Q: The target is an MmcQ/YjbR family DNA-binding protein: MATLDDVRKIADSLPGSEERVTSGGAAWFVRRKPYAWECHPWPSIPDDIRAILAAELVVAVKVADPMDGSALVQMHPDVFLRTTTPWSEPKVAFRLAAIEADHLAELVTDAWRVQAPKYLHQQLDALGLGAQAGEPPPRHDDPADGGWSLELRSPSPSRQAETPVAARR

The starting minibinder is: SSEFYKEYLKARKNRKDLIKFLKKLLKESKDDEDAWKILQLIKKKYKEENDEEDDEIEDIFTEFEVDYN

Here is the predicted structure of the unmutated complex.
């Protein structure tokens, strides 16, 4: 059974993440934009979802594609709640007591990636790899000078007859 | 039904008036479905019309957004 403290622990590991208290409870931000939050009922919410929000903690997270949220609801309807506001930005809501810890960590981190700029993604990726060992230090007074030019020289997409790409998760 | 939207058009001419109006509308949206629907429309139109973020206005939209909508 996951708790808000489990969300906090995940969010504390994410570069630039800040927790704020809203009228609905806890919410998590990167660069002043929300990526995860405790859900709060609003006037037009369906009665079945209102009953769930009254009885237990529900958290919503941003998703990159509305189809990702819909698939989660279809595959795991005992965990994920349908969205009722088709004009809102893509998100998925879930019952905190029902979600598995590894899945919670994946969803919260993916939501942060949706919201966060690329330079923060790079900071997280460096931490996750433990991998700045062996990377040469920047040699310029401006440390950004050499990084991207080395990186951009290598992509070789012309040989893409290989095995189909796997879905990322 | 469009009274809130007419108030928006008047209030948006001045930043302080806009913030005051949006805070009022946010409070009313918790109990009034028409207020809720108009705030959704205003948020969408504001983001389409403004490239720059205003921290206080974005805070109001954030509080509105995180209410499960």
């Amino acid at each position: 059974m996951a708790t808000l403290d489990d969300v906090r622990k995940i969010a504390d590991s994410l570069p630039g993440s800040e927790e704020r208290v809203t009228s609905g409870g806890a919410a998590w931000f990167v660069r002043r934009k929300p990526y995860a939050w405790e859900c709060h009922p609003w006037p037009s919410i369906p009665d079945d979802i209102r009953a769930i929000l009254a009885a237990e903690l529900v958290v919503a997270v941003k998703v990159a594609d509305p189809m990702d949220g819909s698939a989660l609801v279809q595959m795991h309807p005992d965990v994920f709640l349908r969205t009722t506001t088709p004009w809102s930005e893509p998100k998925v809501a879930f019952r905190l007591a029902a979600i598995e810890a590894d899945h919670l960590a994946e969803l919260v981190t993916d939501a942060w990636r949706v919201q966060a700029p690329k330079y923060l993604h790079q900071q997280l990726d460096a931490l996750g790899l433990g991998a700045q060992a062996g990377e040469p230090p920047p040699r310029h007074d401006d440390p950004a000078d050499g990084g991207w030019s080395l990186e951009l020289r290598s992509p070789s997409p012309s040989r893409q007859a290989e095995t189909p790409v796997a879905a990322r998760r | 039904s469009s009274e809130f939207y007419k108030e928006y058009l008047k209030a948006r001419k001045n930043r302080k008036d806009l913030i005051k109006f949006l805070k009022k509308l946010l409070k009313e949206s918790k109990d009034d479905e028409d207020a809720w629907k108009i705030l959704q429309l205003i948020k969408k139109k504001y983001k389409e019309e403004n490239d720059e973020e205003d921290d206080e206005i974005e805070d109001i939209f954030t509080e509105f957004e995180v209410d499960y909508n």

A: All structures and changes in binding here are computed, not measured.

Q: The binder's Glu33, in helix 3, rests against the target's Ser44 and hydrogen-bonds to it. Is Glu33→Met predicted to bind worse than the starting design?

A: No, they're comparable, so the starting design remains the current lead. Methionine touches the target's Pro43 and Ser44, perhaps making up for the lost hydrogen bond.

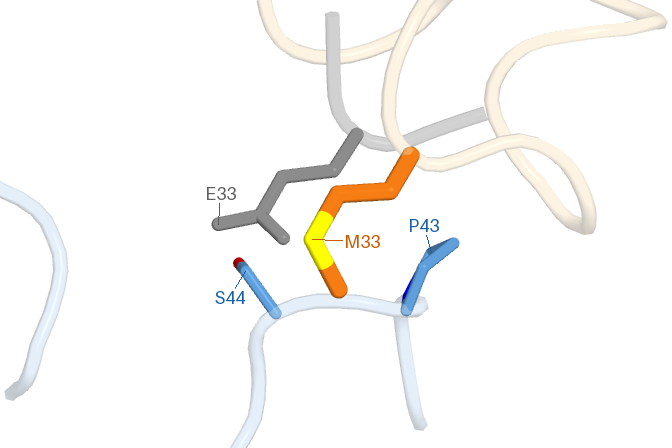
Glu33→Met beside target Pro43 and Ser44, with the old side chain gray, the new one orange and target residues blue. Each close-up shows one of several predicted models, with close polar atoms joined by dashes; the text follows the consensus of the predictions, so the two can differ.

Q: The binder's Tyr68, in its tail, lies against the target's Trp42. Does Tyr68→Asp cost any predicted binding?

A: Yes, binding is lost, and no reliable pose emerges. A small, charged side chain probably suits that aromatic surface poorly.

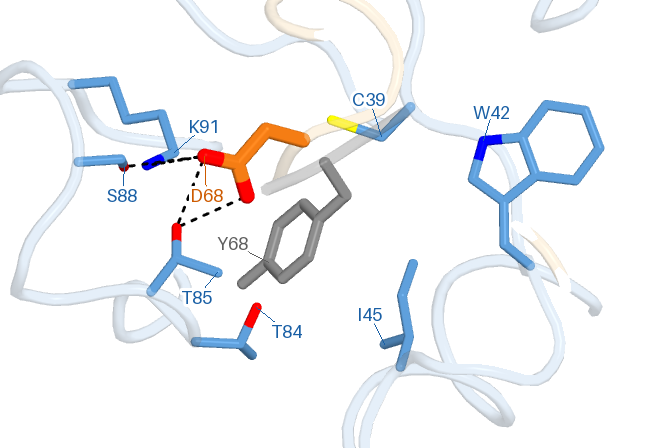
Tyr68→Asp with target Cys39, Trp42, Thr85 and Lys91.

Q: The binder's loop residue Asp32 only grazes the target's Pro43. What's Asp32→Lys likely to do to binding?

A: Likely nothing. The binder shifts, and lysine reaches the target's Trp42, Thr85 and Trp87. However, binder Trp36 leaves Thr85 and binder Gln40 leaves Trp87, so gains and losses may cancel.

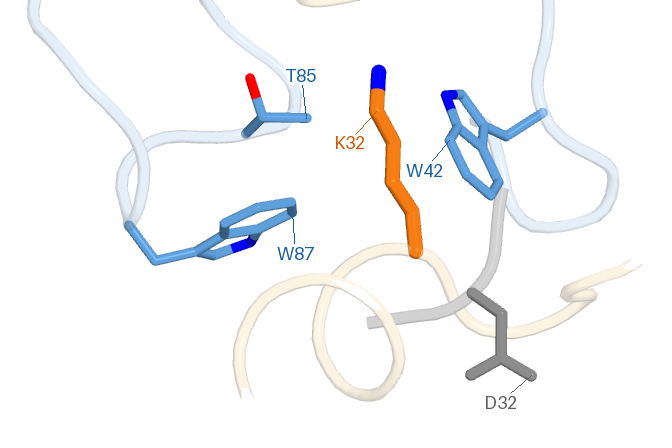
Asp32→Lys near target Trp42, Thr85 and Trp87, with the old binder overlaid on the new pose.

Q: Binder Glu33 and Glu63 hydrogen-bond to target Ser44 and Ser23 respectively, Asp55 forms a salt bridge with target Arg32, and Asn69 has a backbone hydrogen bond with target Lys91. Is Glu33→Leu/Asp55→Glu/Glu63→Asp/Asn69→Asp predicted to bind worse than the current lead?

A: Yes, worse, with no dependable pose. Several polar contacts are altered together, so no single mutation can be blamed.

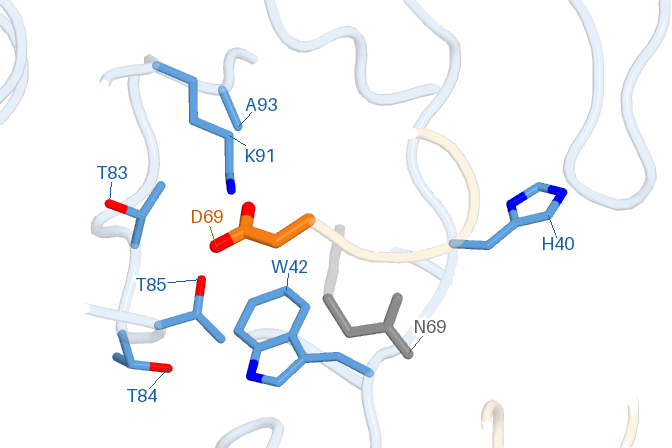
Asn69→Asp with target His40, Trp42, Thr85 and Lys91.

Q: Back to binder Tyr68, against target Trp42. Does Tyr68→Val cost any predicted binding?

A: No cost; binding holds, though the current lead stays. In a shifted pose, valine meets the target's Trp37, Cys39 and Lys91. Given the aspartate result, nonpolar character seems to matter more here than a ring.

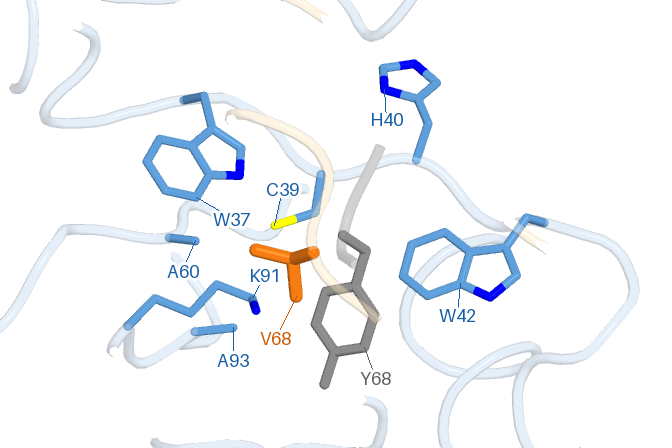
Tyr68→Val with target Trp37, Cys39, Trp42 and Lys91.

Q: The binder's Asp67, in helix 4, brushes the target's Ser23, Gly24, His40 and Pro41. What's Asp67→Ala likely to do to binding?

A: Likely enhance it, and this becomes the current lead. Alanine makes little contact itself, but binder Leu41 and Lys44 now meet target Trp87, while binder Trp36 loses it. Alanine favors helices, and it may help to remove a charge that had no partner.

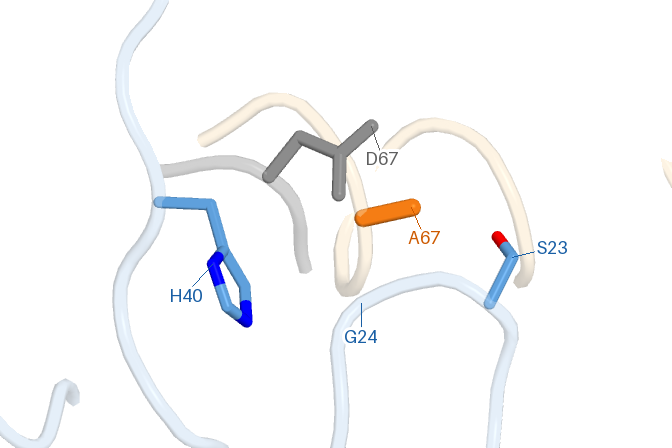
Asp67→Ala beside target Ser23, Gly24 and His40.

Q: The binder's Val66, also in helix 4, nestles against target Thr22, Pro34 and Trp37. Is Val66→Ala predicted to bind worse than the current lead?

A: Yes, worse, and the pose becomes uncertain. Alanine is probably too small to fill this largely nonpolar pocket.

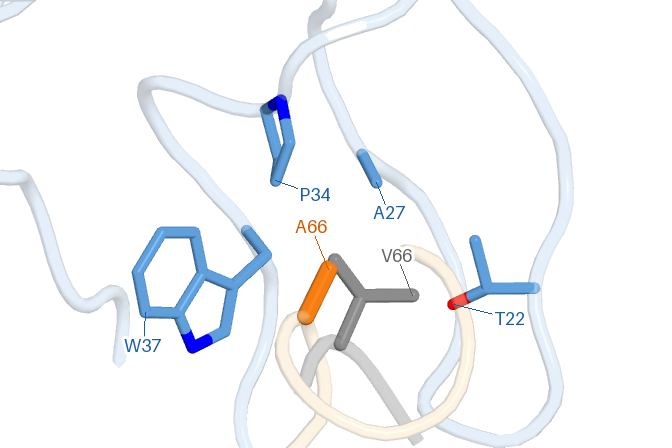
Val66→Ala among target Thr22, Ala27, Pro34 and Trp37.

Q: The binder's Gln40, in helix 3, leans on target Trp87. Does Gln40→Glu cost any predicted binding?

A: Yes, binding is lost. Glutamate touches the target's Trp87 and Ser88, and binder Trp36 regains Trp87, but binder Leu41 and Lys44 lose it. A negative charge may be unwelcome against that ring, near the target's Glu89.

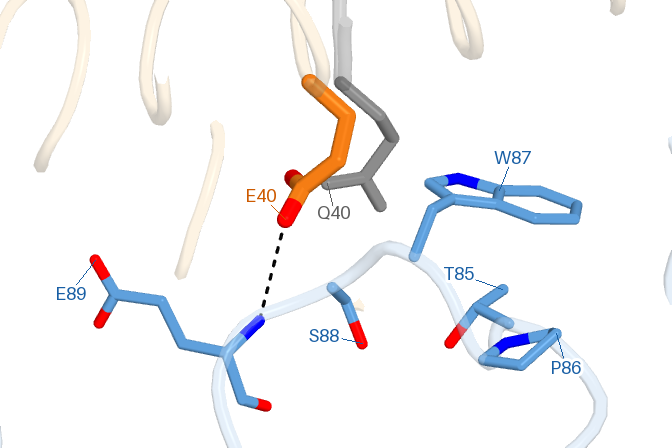
Gln40→Glu beside target Trp87, Ser88 and Glu89.

Q: The binder's loop residue Glu53 forms a salt bridge with target Lys33. What's Glu53→Trp likely to do to binding?

A: Likely nothing. Tryptophan finds no lasting contact with the target, which suggests that the salt bridge contributes little.

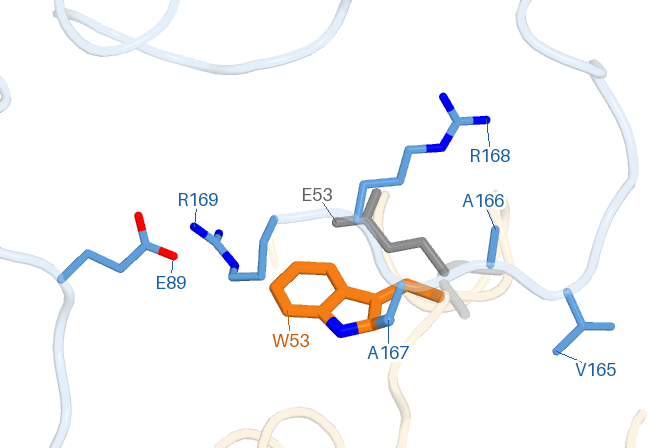
Glu53→Trp with target Glu89 and Val165 through Arg169, the old binder overlaid on the new pose.

Q: The binder's Trp36, in helix 3, sits against target Trp42, Pro43 and Thr85. Is Trp36→Phe predicted to bind worse than the current lead?

A: Yes, worse. Phenylalanine keeps Trp42 and Pro43 but trades Thr85 for target Trp87. The pose moves, and binder Leu41 and Lys44 come off Trp87. Tryptophan's broader ring system probably spans this patch better.

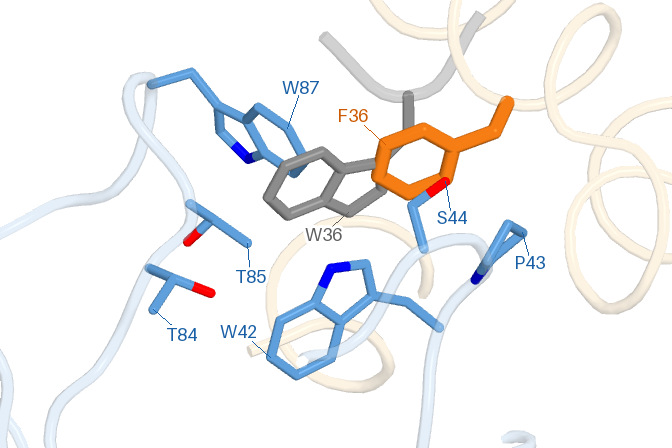
Trp36→Phe among target Trp42, Pro43, Thr85 and Trp87.

Q: The binder's Asp55, in helix 4, pairs with target Arg32. Does Asp55→Met cost any predicted binding?

A: Yes, a great deal, and no trustworthy pose remains. Uncharged methionine cannot form the salt bridge, which appears to be an anchor.

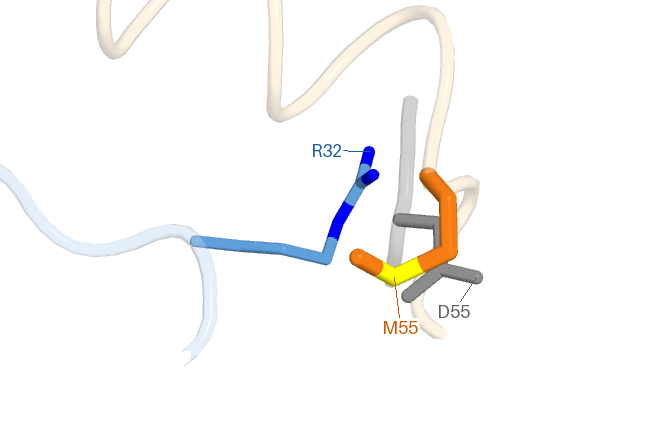
Asp55→Met beside target Arg32.

Q: Return to binder Val66, against target Thr22, Pro34 and Trp37. What's Val66→Leu likely to do to binding?

A: Likely diminish it. Leucine keeps those neighbors and adds target Phe29, but binder Glu63 loses its hydrogen bond to target Ser23, and binder Leu41 leaves target Trp87. Leucine's different shape may nudge the helix out of place.

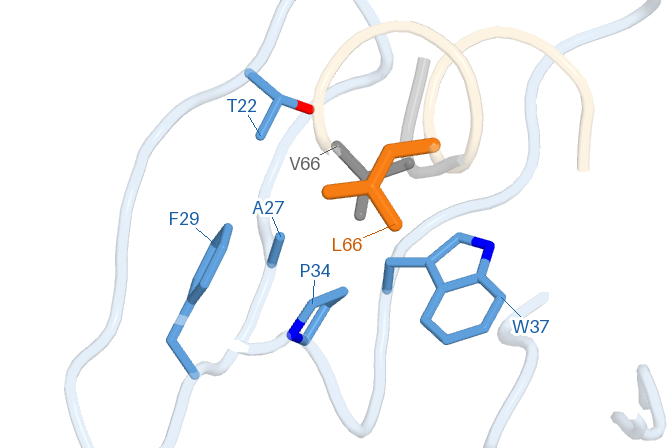
Val66→Leu among target Thr22, Phe29, Pro34 and Trp37.

Q: Take binder Asp55 again, with its salt bridge to target Arg32. Is Asp55→Glu predicted to bind worse than the current lead?

A: No, they're comparable, and the current lead stays. Glutamate keeps the bridge and lies along the arginine. Charge evidently matters more here than exact length.

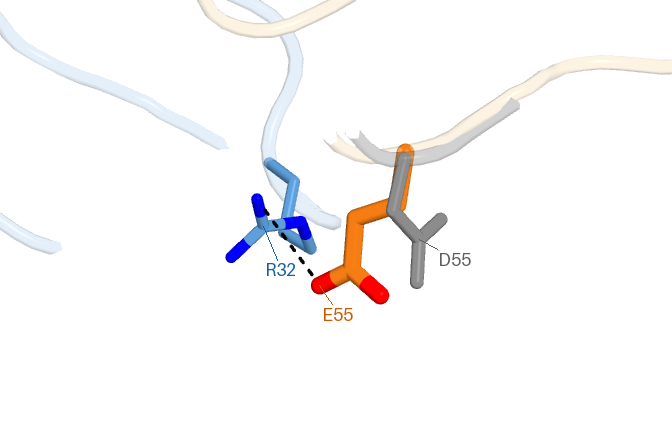
Asp55→Glu beside target Arg32.

Q: Binder Lys30 and Asp32 graze target Pro43, Thr62 rests on target Phe29 and Pro34, and Val66 occupies its pocket. Does Lys30→Leu/Asp32→Ile/Thr62→Ala/Val66→Ile cost any predicted binding?

A: No cost; binding holds, but the set isn't kept. Leu30 makes no lasting contact, Ile32 meets target Trp42 and Trp87, and Ala62 keeps threonine's neighbors. Ile66 touches target Phe29, Pro34 and Trp37. The pose shifts, moving binder Trp36 off its usual patch onto target Trp87. Isoleucine may fit the pocket because it branches like valine, though the other mutations could mask a cost.

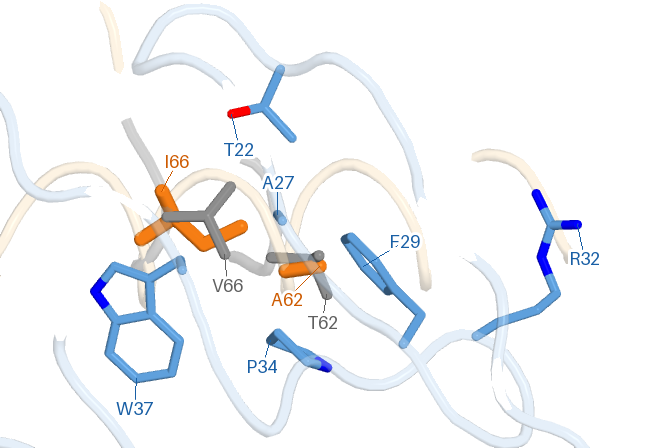
Val66→Ile and Thr62→Ala with target Thr22, Phe29, Pro34 and Trp37.

Q: Binder Glu33 touches target Ser44, Gln40 touches target Trp87, Lys47 pairs with target Glu89, and Thr62 rests on target Phe29 and Pro34. What's Glu33→Asp/Gln40→His/Lys47→Glu/Thr62→Gly likely to do to binding?

A: Likely enhance it greatly, and all four join the current lead. Asp33 touches target Pro43 and hydrogen-bonds to Ser44, while His40 lies against target Trp87 and Ser88. Binder Trp36 and Lys37 replace Leu41 and Lys44 on Trp87. Yet Gly62 makes little contact, and Glu47 puts a like charge near target Glu89. A better fit along helix 3 may outweigh those drawbacks, but no one mutation can be credited.

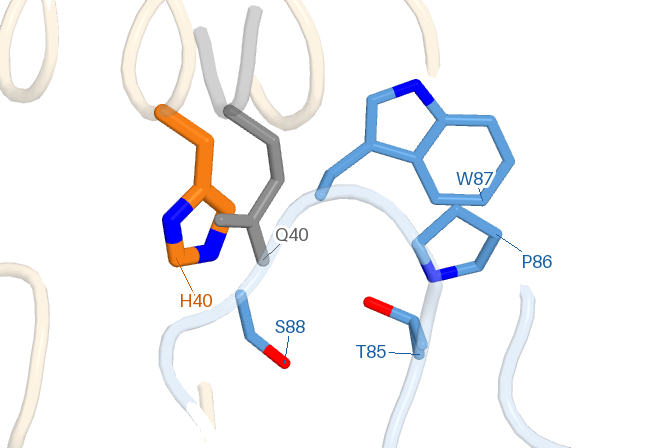
Gln40→His beside target Thr85, Pro86, Trp87 and Ser88.

Q: Binder Asp31 grazes target Pro43, and Glu48 has no regular partner. Trp36 covers target Trp42, Pro43, Thr85 and Trp87, while Val66 meets target Ala27, Phe29, Pro34 and Trp37. Is Asp31→Lys/Trp36→His/Glu48→Lys/Val66→Ala predicted to bind worse than the current lead?

A: Yes, far worse. His36 keeps only Trp42 and Pro43, and Ala66 only Pro34 and Trp37. The lysines add little or no contact. Shrinking both nonpolar anchors is a plausible cause, consistent with the earlier single mutations, though their shares can't be separated.

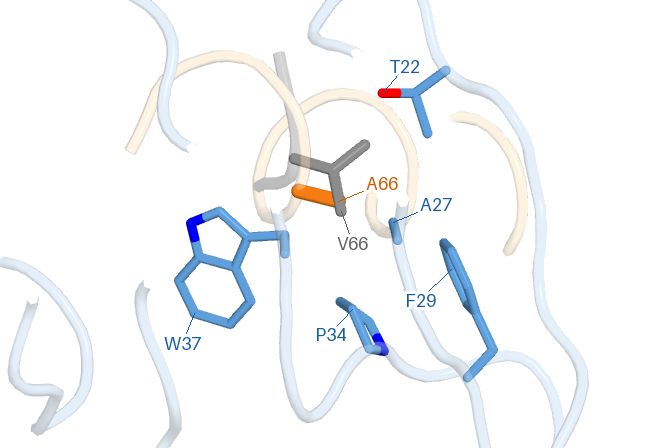
Val66→Ala with target Ala27, Phe29, Pro34 and Trp37.

Q: The binder's Glu58, in helix 4, lies against target Arg32 and Lys33. Does Glu58→Val cost any predicted binding?

A: No, it gains binding and becomes the current lead. Valine touches the same residues, so the contacts alone don't explain the gain. Glutamate formed no salt bridge there, and valine may better suit the nonpolar stems of those side chains.

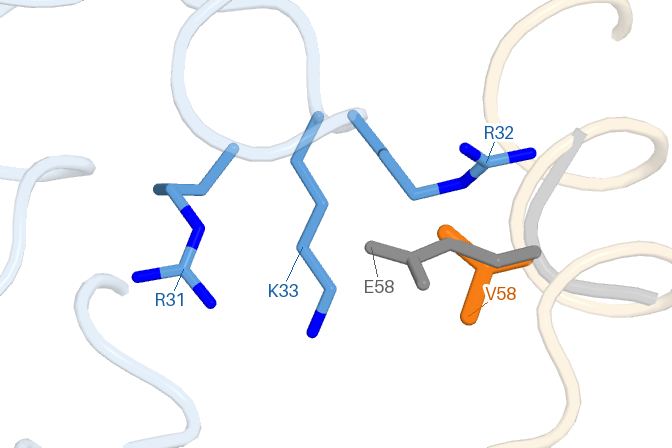
Glu58→Val beside target Arg31, Arg32 and Lys33.

Q: The binder's loop residue Glu52 has no consistent contact with the target. What's Glu52→Asp likely to do to binding?

A: Likely nothing, so it isn't kept. Aspartate has the same charge and also stays clear of the target.

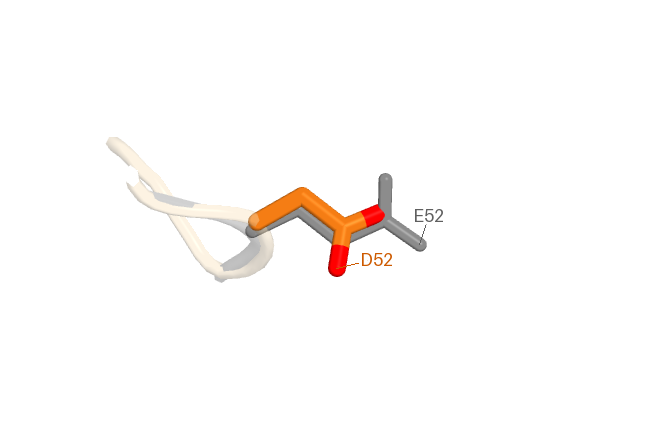
Glu52→Asp, with no target residue close enough to be drawn.

Q: Which design comes out best overall?

A: The one carrying Glu33→Asp/Gln40→His/Lys47→Glu/Glu58→Val/Thr62→Gly/Asp67→Ala. It is predicted to bind far better than the starting design, with a confidently modelled interface.

Its sequence is: SSEFYKEYLKARKNRKDLIKFLKKLLKESKDDDDAWKILHLIKKKYEEENDEEDDEIVDIFGEFEVAYN

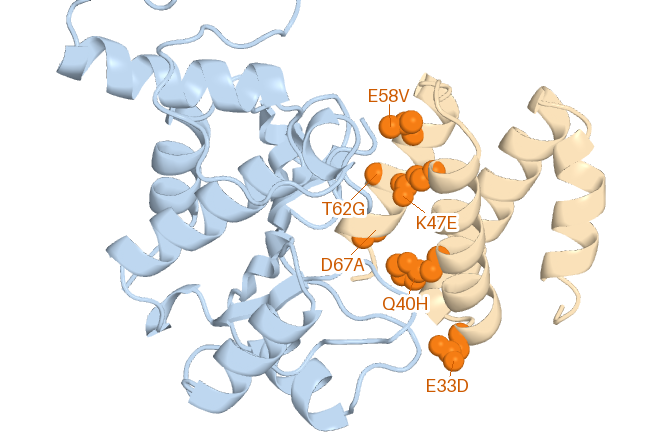
The whole final complex, with the target pale blue, the binder pale orange and side chains that differ from the start as orange spheres.

Q: What does this target want from a binder?

A: The predictions favor three anchors. Binder position 36 wants tryptophan, spread over target Trp42, Pro43, Thr85 and Trp87. Position 66 wants valine, or possibly isoleucine, against target Phe29, Pro34 and Trp37. Position 55 wants aspartate or glutamate facing target Arg32.

Around these, the predictions favor valine at binder position 58, alanine at 67, and tyrosine or valine at 68. Asp33, His40, Glu47 and Gly62 are supported only as a set, while loop positions 32, 52 and 53 appear tolerant.

They argue against a smaller ring at binder position 36, alanine or leucine at 66, losing the charge at 55, and putting glutamate at 40 or aspartate at 68.